# Fitting a nanobody to a bacterial YbjN domain-containing protein

The starting design is a nanobody (VHH) that rests against a helical stretch near the N terminus of its target, a bacterial YbjN domain-containing protein. All structures here are predicted, and every change in binding is computed from them, not measured.

Target sequence: MNNLLWDLVAVTTTSWAADADSGVVWAGEFDGRRGVRLVQDCRDATTVWFETGDITLRFDAHLFGRTDDVDLQRRFLKFNHKSWPVAVSFDRREDVYLTGRIPAAAVDADMLGVIVGAIHDGVERLFPHCLAAARRGRETSR

Starting design: DVQLQASGGGSVQAGGSLRLSCVASQNIPSNTILGWYRQVPGSQRERVALIKKDTTVYAGSVEGRFTISRDNAKNSIYLQMNNLKPEDSAVYYCRASNSGDYWGQGTQVTVSS

Predicted starting complex, target first:
Amino acid sequence: MNNLLWDLVAVTTTSWAADADSGVVWAGEFDGRRGVRLVQDCRDATTVWFETGDITLRFDAHLFGRTDDVDLQRRFLKFNHKSWPVAVSFDRREDVYLTGRIPAAAVDADMLGVIVGAIHDGVERLFPHCLAAARRGRETSR
Amino acid sequence: DVQLQASGGGSVQAGGSLRLSCVASQNIPSNTILGWYRQVPGSQRERVALIKKDTTVYAGSVEGRFTISRDNAKNSIYLQMNNLKPEDSAVYYCRASNSGDYWGQGTQVTVSS
């Protein structure tokens, strides 16, 4: 059966990509996932992926490459303490992501906006610190 | 509580056109997601086209050939199907999603080569 959540995600993300004021410059489908590309100030763009399941909506965005900087990792944990609906996590390659999942029944067009806004703002807040940590590592290497 | 009546199916040769209609039993709110789906026996229904307000979404296999539209005065949604191919043969269902999820009874489209 077709997934009502999928249809909602598809029409909502397509409407954003058609709206010049949305900050979304692309929406599309790849490998069963629905994606949107967000314009950022701290970097060129962020791509958010949605995966619709029977029980949950899952979403993620890549934040940064692997980091061994302990102070940055502590910043991620402090961010997670106050954040919703996304949290910072590592994937199996230890790349850094903003990720989340929420019950499918809780999703409407406004909630999709909250998710995308939280990712946008999370990237704006955290990405500069990721760059600074990478710079510190280069400067302090012996 | 919304009842949907689909019509306009039929047999046509490849390259031909058909227009499907779906009439709702009452007014359809503008924030409703309306759509056309199709099903070949033994397969799951697949999304063909969606419309909500001015936003449309099409399956890649029909983009450029099919057009979904609505007429609020007639409580109707349409699917204009051009340049039909044999792989478009299916039962086509209209659907309305808002506080409820409502399906039409289907209309058969058969495209012969």
């Amino acid at each position: 059966m077709n997934n009502l959540l999928w249809d909602l995600v598809a029409v909502t993300t397509t409407s954003w990509a058609a709206d010049a004021d949305s900050g979304v410059v692309w929406a599309g489908e790849f490998d069963g996932r629905r994606g949107v590309r967000l314009v950022q100030d701290c970097r060129d763009a962020t791509t958010v992926w949605f995966e619709t399941g029977d029980i949950t909506l899952r979403f993620d965005a890549h934040l940064f490459g692997r980091t061994d900087d302990v102070d940055l990792q502590r910043r991620f944990l402090k961010f997670n303490h106050k954040s919703w609906p996304v949290a910072v996590s590592f994937d199996r390659r230890e790349d850094v992501y903003l990720t989340g999942r929420i019950p499918a029944a809780a999703v409407d067009a406004d909630m999709l906006g909250v998710i995308v806004g939280a990712i946008h703002d999370g990237v704006e807040r955290l990405f500069p610190h990721c760059l600074a940590a990478a710079r510190r590592g280069r400067e302090t290497s012996r | 509580d919304v009842q949907l009546q689909a019509s306009g199916g039929g047999s046509v040769q490849a390259g031909g056109s058909l227009r499907l209609s779906c009439v709702a039993s009452q007014n359809i709110p503008s924030n409703t997601i309306l759509g056309w789906y199709r099903q070949v026996p033994g397969s799951q229904r697949e999304r063909v086209a969606l419309i909500k307000k001015d936003t449309t979404v099409y399956a890649g296999s029909v983009e450029g050939r099919f057009t979904i539209s609505r007429d609020n005065a007639k409580n109707s949604i349409y699917l204009q199907m051009n340049n039909l191919k044999p792989e478009d043969s299916a039962v086509y269902y209209c659907r309305a999603s808002n506080s409820g999820d409502y399906w039409g009874q289907g209309t058969q489209v058969t495209v012969s080569s």

Numbering is sequential along each chain, not by an antibody scheme. The binder's Ile33 in CDR1 covers target Leu8 and Val11, and its CDR2 residues Leu50, Lys52, Thr55 and Val57 gather around the same valine. Target Asp7 accepts a hydrogen bond from framework Tyr37 and forms a salt bridge with Arg95 in CDR3. Binder Arg95 and Asp101 both touch target Leu4.

Each step makes one mutation in the best binder so far, the incumbent, and is judged against it.

## CDR3 and CDR2 along the target helix

Step 1. What does tyrosine in place of Arg95 do?

Result: It is predicted to be deleterious. The ring keeps target Leu4 and reaches Leu8, but the salt bridge to target Asp7 disappears. The pose shifts, bringing CDR1 to target Ala109 and Asp110 while CDR2 gives up contacts with target Ala10 and Val11. The losses apparently outweigh the gains.

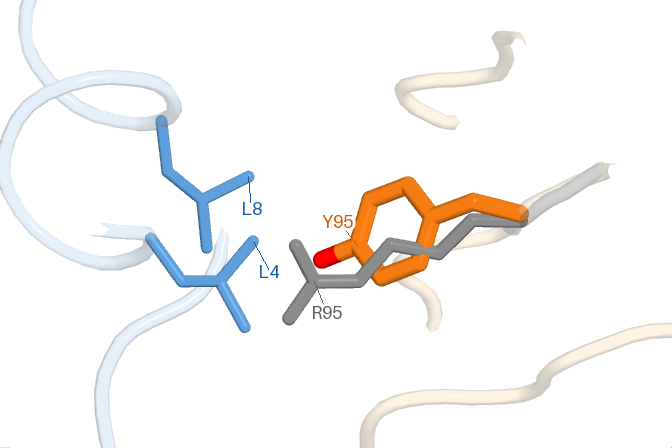
Tyrosine (orange) in place of Arg95 (gray) near target Leu4 and Leu8 (blue), with the old binder laid onto the new pose. Throughout, dashed lines are the polar contacts of just the one model drawn; only those that persist from model to model count as bonds in the text.

Step 2. How does serine in place of Asp101 fare?

Result: The prediction is deleterious. Aspartate lies against target Leu4, whereas the serine variant has no reliable pose, leaving the cause uncertain.

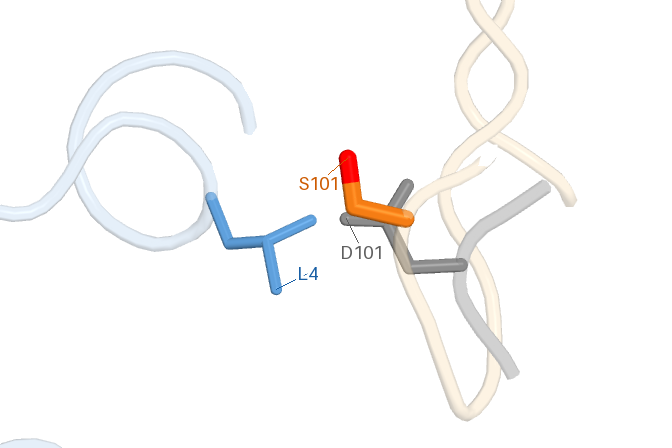
Serine in place of Asp101, with target Leu4.

Step 3. What follows from methionine in place of Arg95?

Result: A strongly deleterious effect is predicted, and the binder cannot be placed with confidence. Methionine is long and flexible like arginine, but has no charge to pair with target Asp7, a plausible cost.

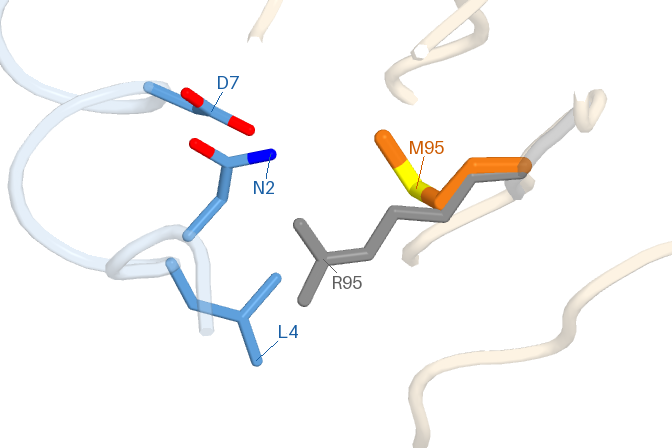
Methionine in place of Arg95, laid onto the earlier pose near target Leu4 and Asp7.

Step 4. What about tyrosine in place of Thr55?

Result: This is predicted to be strongly deleterious. Threonine fits against target Val11, Thr14 and Ser15. A large ring may crowd that spot, though there is no dependable pose to confirm it.

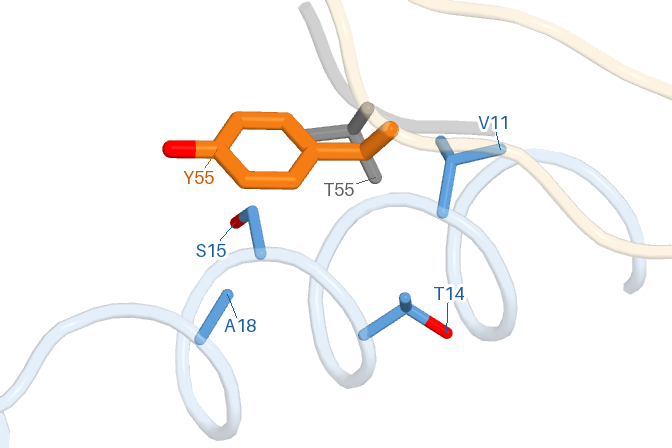
Tyrosine in place of Thr55, with target Val11, Thr14, Ser15 and Ala18.

Step 5. How does the design respond to threonine in place of Arg95?

Result: The mutation is predicted to be strongly deleterious, with no trustworthy pose. Short and uncharged, threonine cannot keep the salt bridge to target Asp7 and may also fall short of target Leu4.

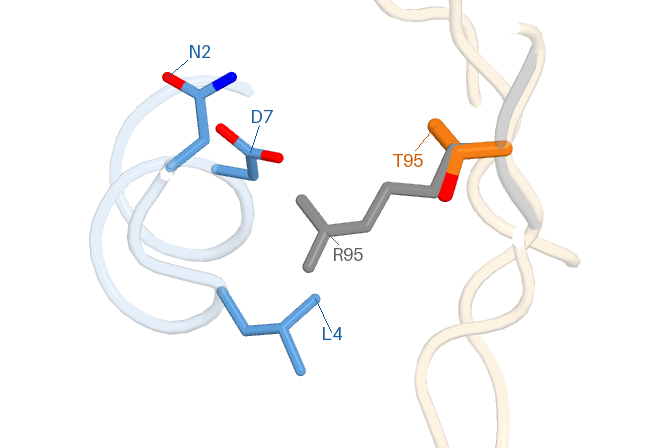
Threonine in place of Arg95, laid onto the earlier pose near target Leu4 and Asp7.

Step 6. What is the effect of valine in place of Leu50?

Result: It is predicted to be deleterious. Leucine spans target Asp7 and Val11, while valine reaches only Val11, which binder Ile33 now stops touching. The shorter side chain probably loosens this hydrophobic cluster.

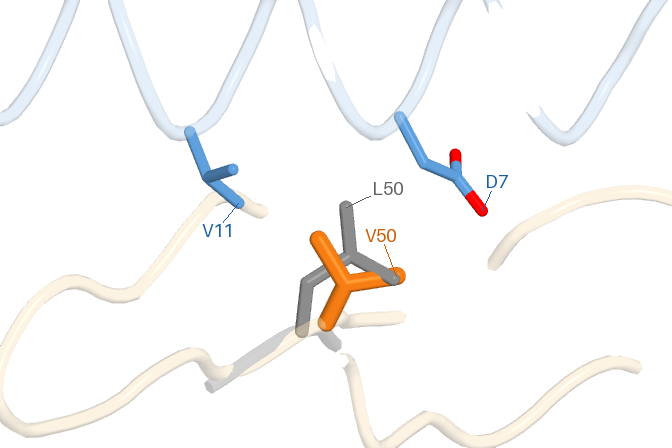
Valine in place of Leu50, with target Asp7 and Val11.

Step 7. What happens with tryptophan in place of Arg95?

Result: The prediction is strongly deleterious, so the starting design remains the incumbent. No convincing pose emerges. Tryptophan cannot form the salt bridge to target Asp7, and its double ring may be hard to accommodate beside target Leu4.

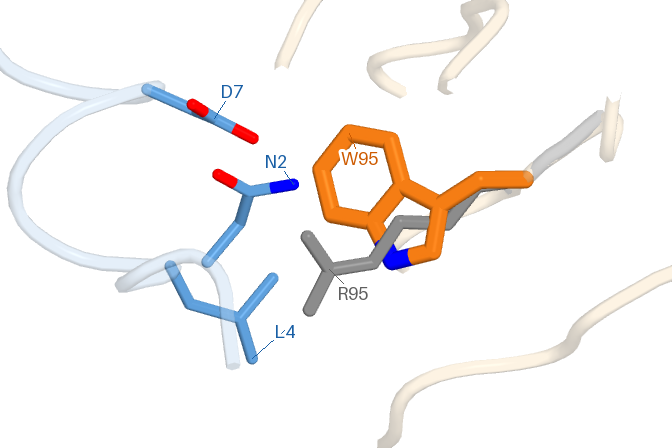
Tryptophan in place of Arg95, laid onto the earlier pose near target Leu4 and Asp7.

## The CDR3 loop and its base

Step 8. How does lysine in place of Ser99 fare?

Result: It is predicted to be beneficial and joins the incumbent. Neither residue holds a steady contact with the target at this stage, so contacts do not explain the gain. Longer-range attraction to acidic target residues is one possibility.

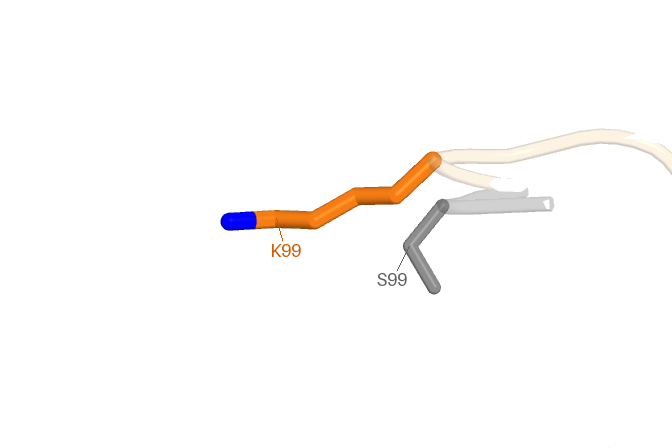
Lysine in place of Ser99, with no target residue close enough to draw.

Step 9. What does asparagine in place of Gly100 do?

Result: The mutation is predicted to be neutral and is not kept. Neither side of the swap engages the target consistently, which fits the lack of effect.

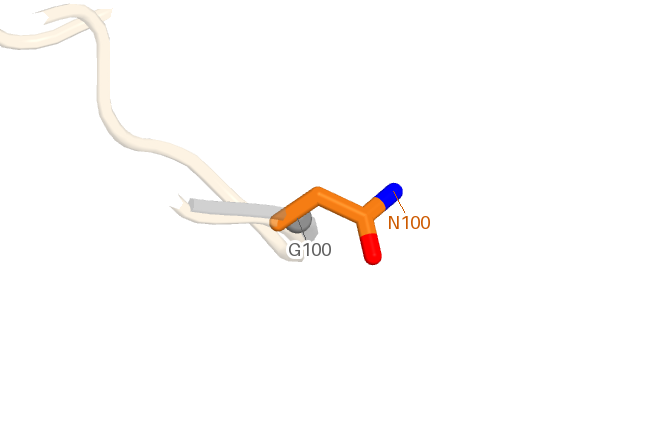
Asparagine in place of Gly100, with no target residue close enough to draw.

Step 10. With Lys99 present, what comes of tyrosine in place of Arg95?

Result: This time it is predicted to be beneficial, and it is carried forward. Tyrosine again trades the salt bridge to target Asp7 for contact with Leu8 while keeping Leu4. In the shifted pose, binder Asn31 hydrogen-bonds to target Asp110, binder Ile33 meets target Ala109, and binder Tyr37 meets target Leu4. Binder Ile33, Arg47 and Lys52 let go of target Asp7, Trp6 and Val11, respectively.

Only Lys99 distinguishes this variant from that of step 1, so the value of the tyrosine depends on it. Perhaps the lysine favors the shifted pose, which approaches target Asp108 and Asp110.

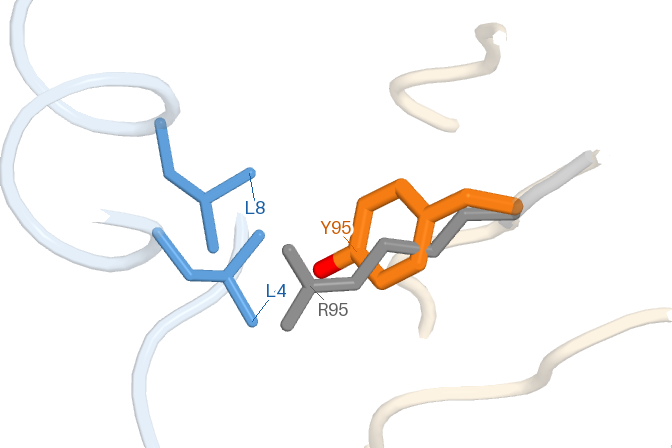
Tyrosine in place of Arg95 near target Leu4 and Leu8, with the old binder laid onto the new pose.

Step 11. What about alanine in place of Asn98?

Result: A deleterious effect is predicted. Asparagine only grazes target Asp108, and alanine makes no lasting contact. So faint a touch explains little; asparagine may also help shape the loop.

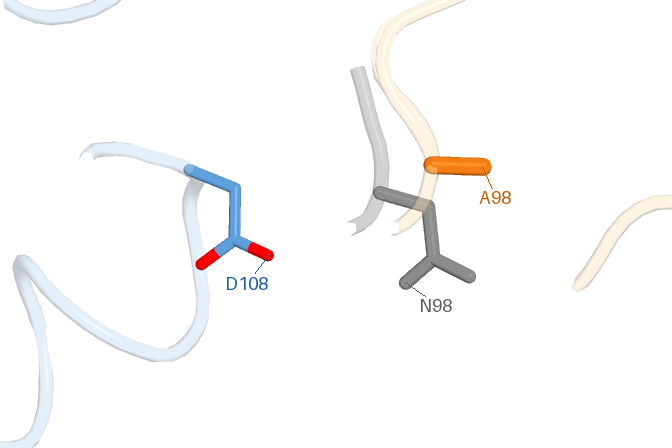
Alanine in place of Asn98, with target Asp108.

## CDR1 and CDR2

Step 12. What follows from serine in place of Thr32?

Result: The prediction is neutral, and the incumbent stands. Neither residue has a persistent target contact, so the missing methyl group seems unimportant.

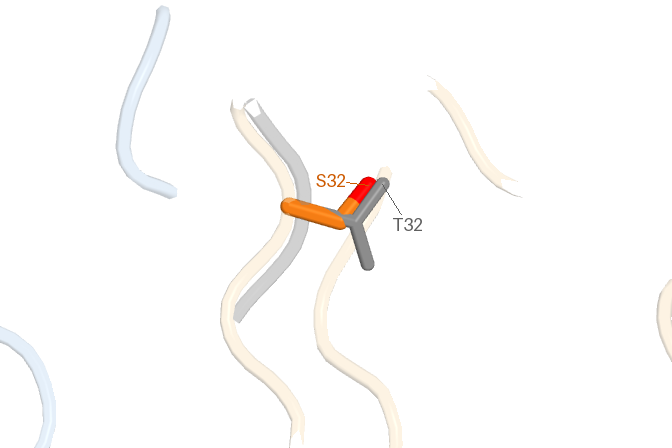
Serine in place of Thr32, with no target residue close enough to draw.

Step 13. How does the design respond to tyrosine in place of Lys52?

Result: The mutation is predicted to be strongly beneficial and enters the incumbent. Lysine touches target Thr12, Ser15 and Ala109 and hydrogen-bonds to that serine. Tyrosine loses the bond but keeps the packing and adds target Val11. Binder Thr55 now hydrogen-bonds to target Ser15, and binder Asn31 settles against target Asp110. A flat, rigid ring probably fills this site better than a flexible chain.

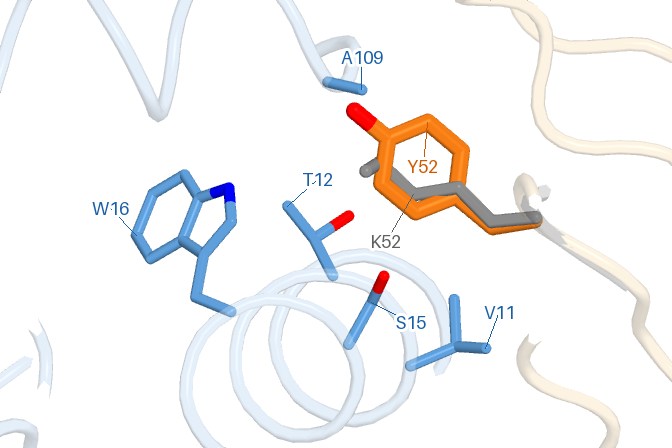
Tyrosine in place of Lys52, with target Val11, Thr12, Ser15 and Ala109.

Step 14. What does histidine in place of Tyr52 do?

Result: It is predicted to be neutral, so tyrosine stays. Histidine covers the same target residues and adds its own hydrogen bond to Ser15, while the contacts just gained by binder Thr55 and Asn31 lapse. These changes appear to cancel.

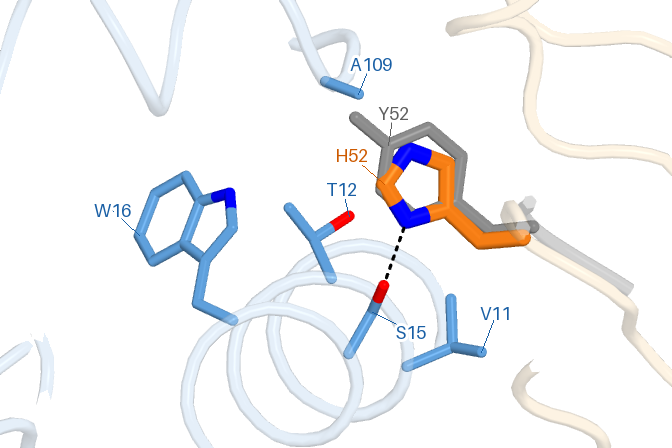
Histidine in place of Tyr52, with target Val11, Thr12, Ser15 and Ala109.

Step 15. What happens with tryptophan in place of Tyr52?

Result: A strongly deleterious effect is predicted. Tryptophan retains target Thr12, Ser15 and Ala109 but exchanges Val11 for Trp16. The double ring may be too bulky to sit where tyrosine and histidine do.

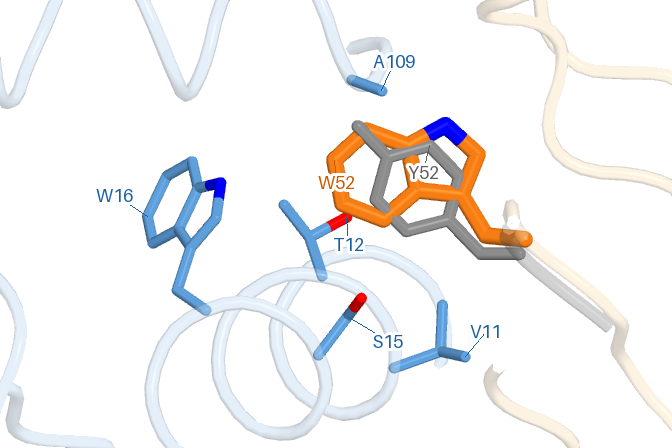
Tryptophan in place of Tyr52, with target Val11, Thr12, Ser15, Trp16 and Ala109.

Step 16. How does leucine in place of Val57 fare?

Result: It is predicted to be neutral and is not adopted. Both side chains lean on target Val11, and the extra carbon finds no new partner.

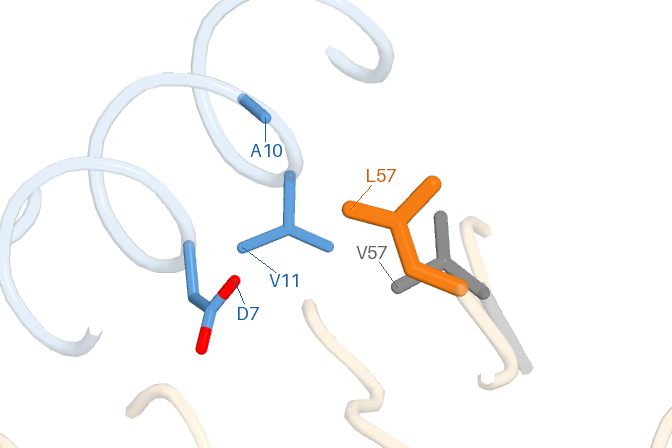
Leucine in place of Val57, with target Asp7, Ala10 and Val11.

## The whole interface

The best design carries Tyr52, Tyr95 and Lys99. It is predicted to bind far better than the start, and its interface is modelled with confidence.

Final design: DVQLQASGGGSVQAGGSLRLSCVASQNIPSNTILGWYRQVPGSQRERVALIYKDTTVYAGSVEGRFTISRDNAKNSIYLQMNNLKPEDSAVYYCYASNKGDYWGQGTQVTVSS

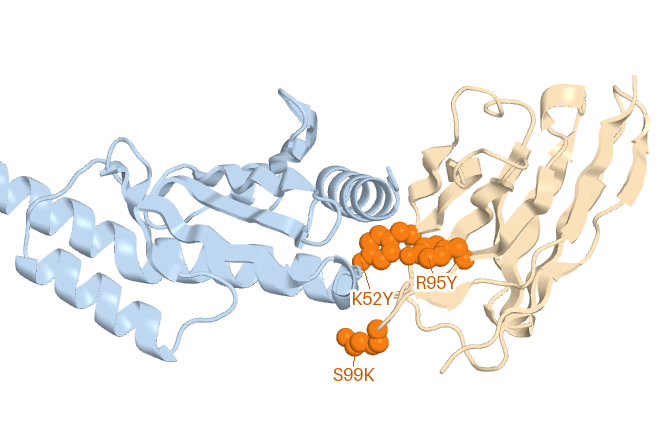
The final complex, with the target pale blue, the binder pale orange and the side chains that differ from the start as orange spheres.

The predictions favor a binder that covers the hydrophobic stripe of target Leu4, Leu8 and Val11. Binder Tyr95 and Ile33 contribute to this, along with leucine rather than valine at 50, either of those at 57, and a single aromatic ring, tyrosine or histidine, at 52.

They also favor polar partners around that stripe. In the final model, target Asp7 has a hydrogen bond from binder Tyr37 and a salt bridge with binder Arg47. Binder Thr55 hydrogen-bonds to target Ser15, and binder Asn31 to target Asp110. Binder Lys99 now forms a salt bridge with that aspartate and a backbone hydrogen bond to target Asp108.

On the binder, the predictions disfavor tryptophan at 52, tyrosine at 55, alanine at 98 and, in the starting design, serine at 101. Without Lys99, every tested replacement of Arg95 is predicted to be deleterious, so tyrosine at 95 is favored only together with lysine at 99.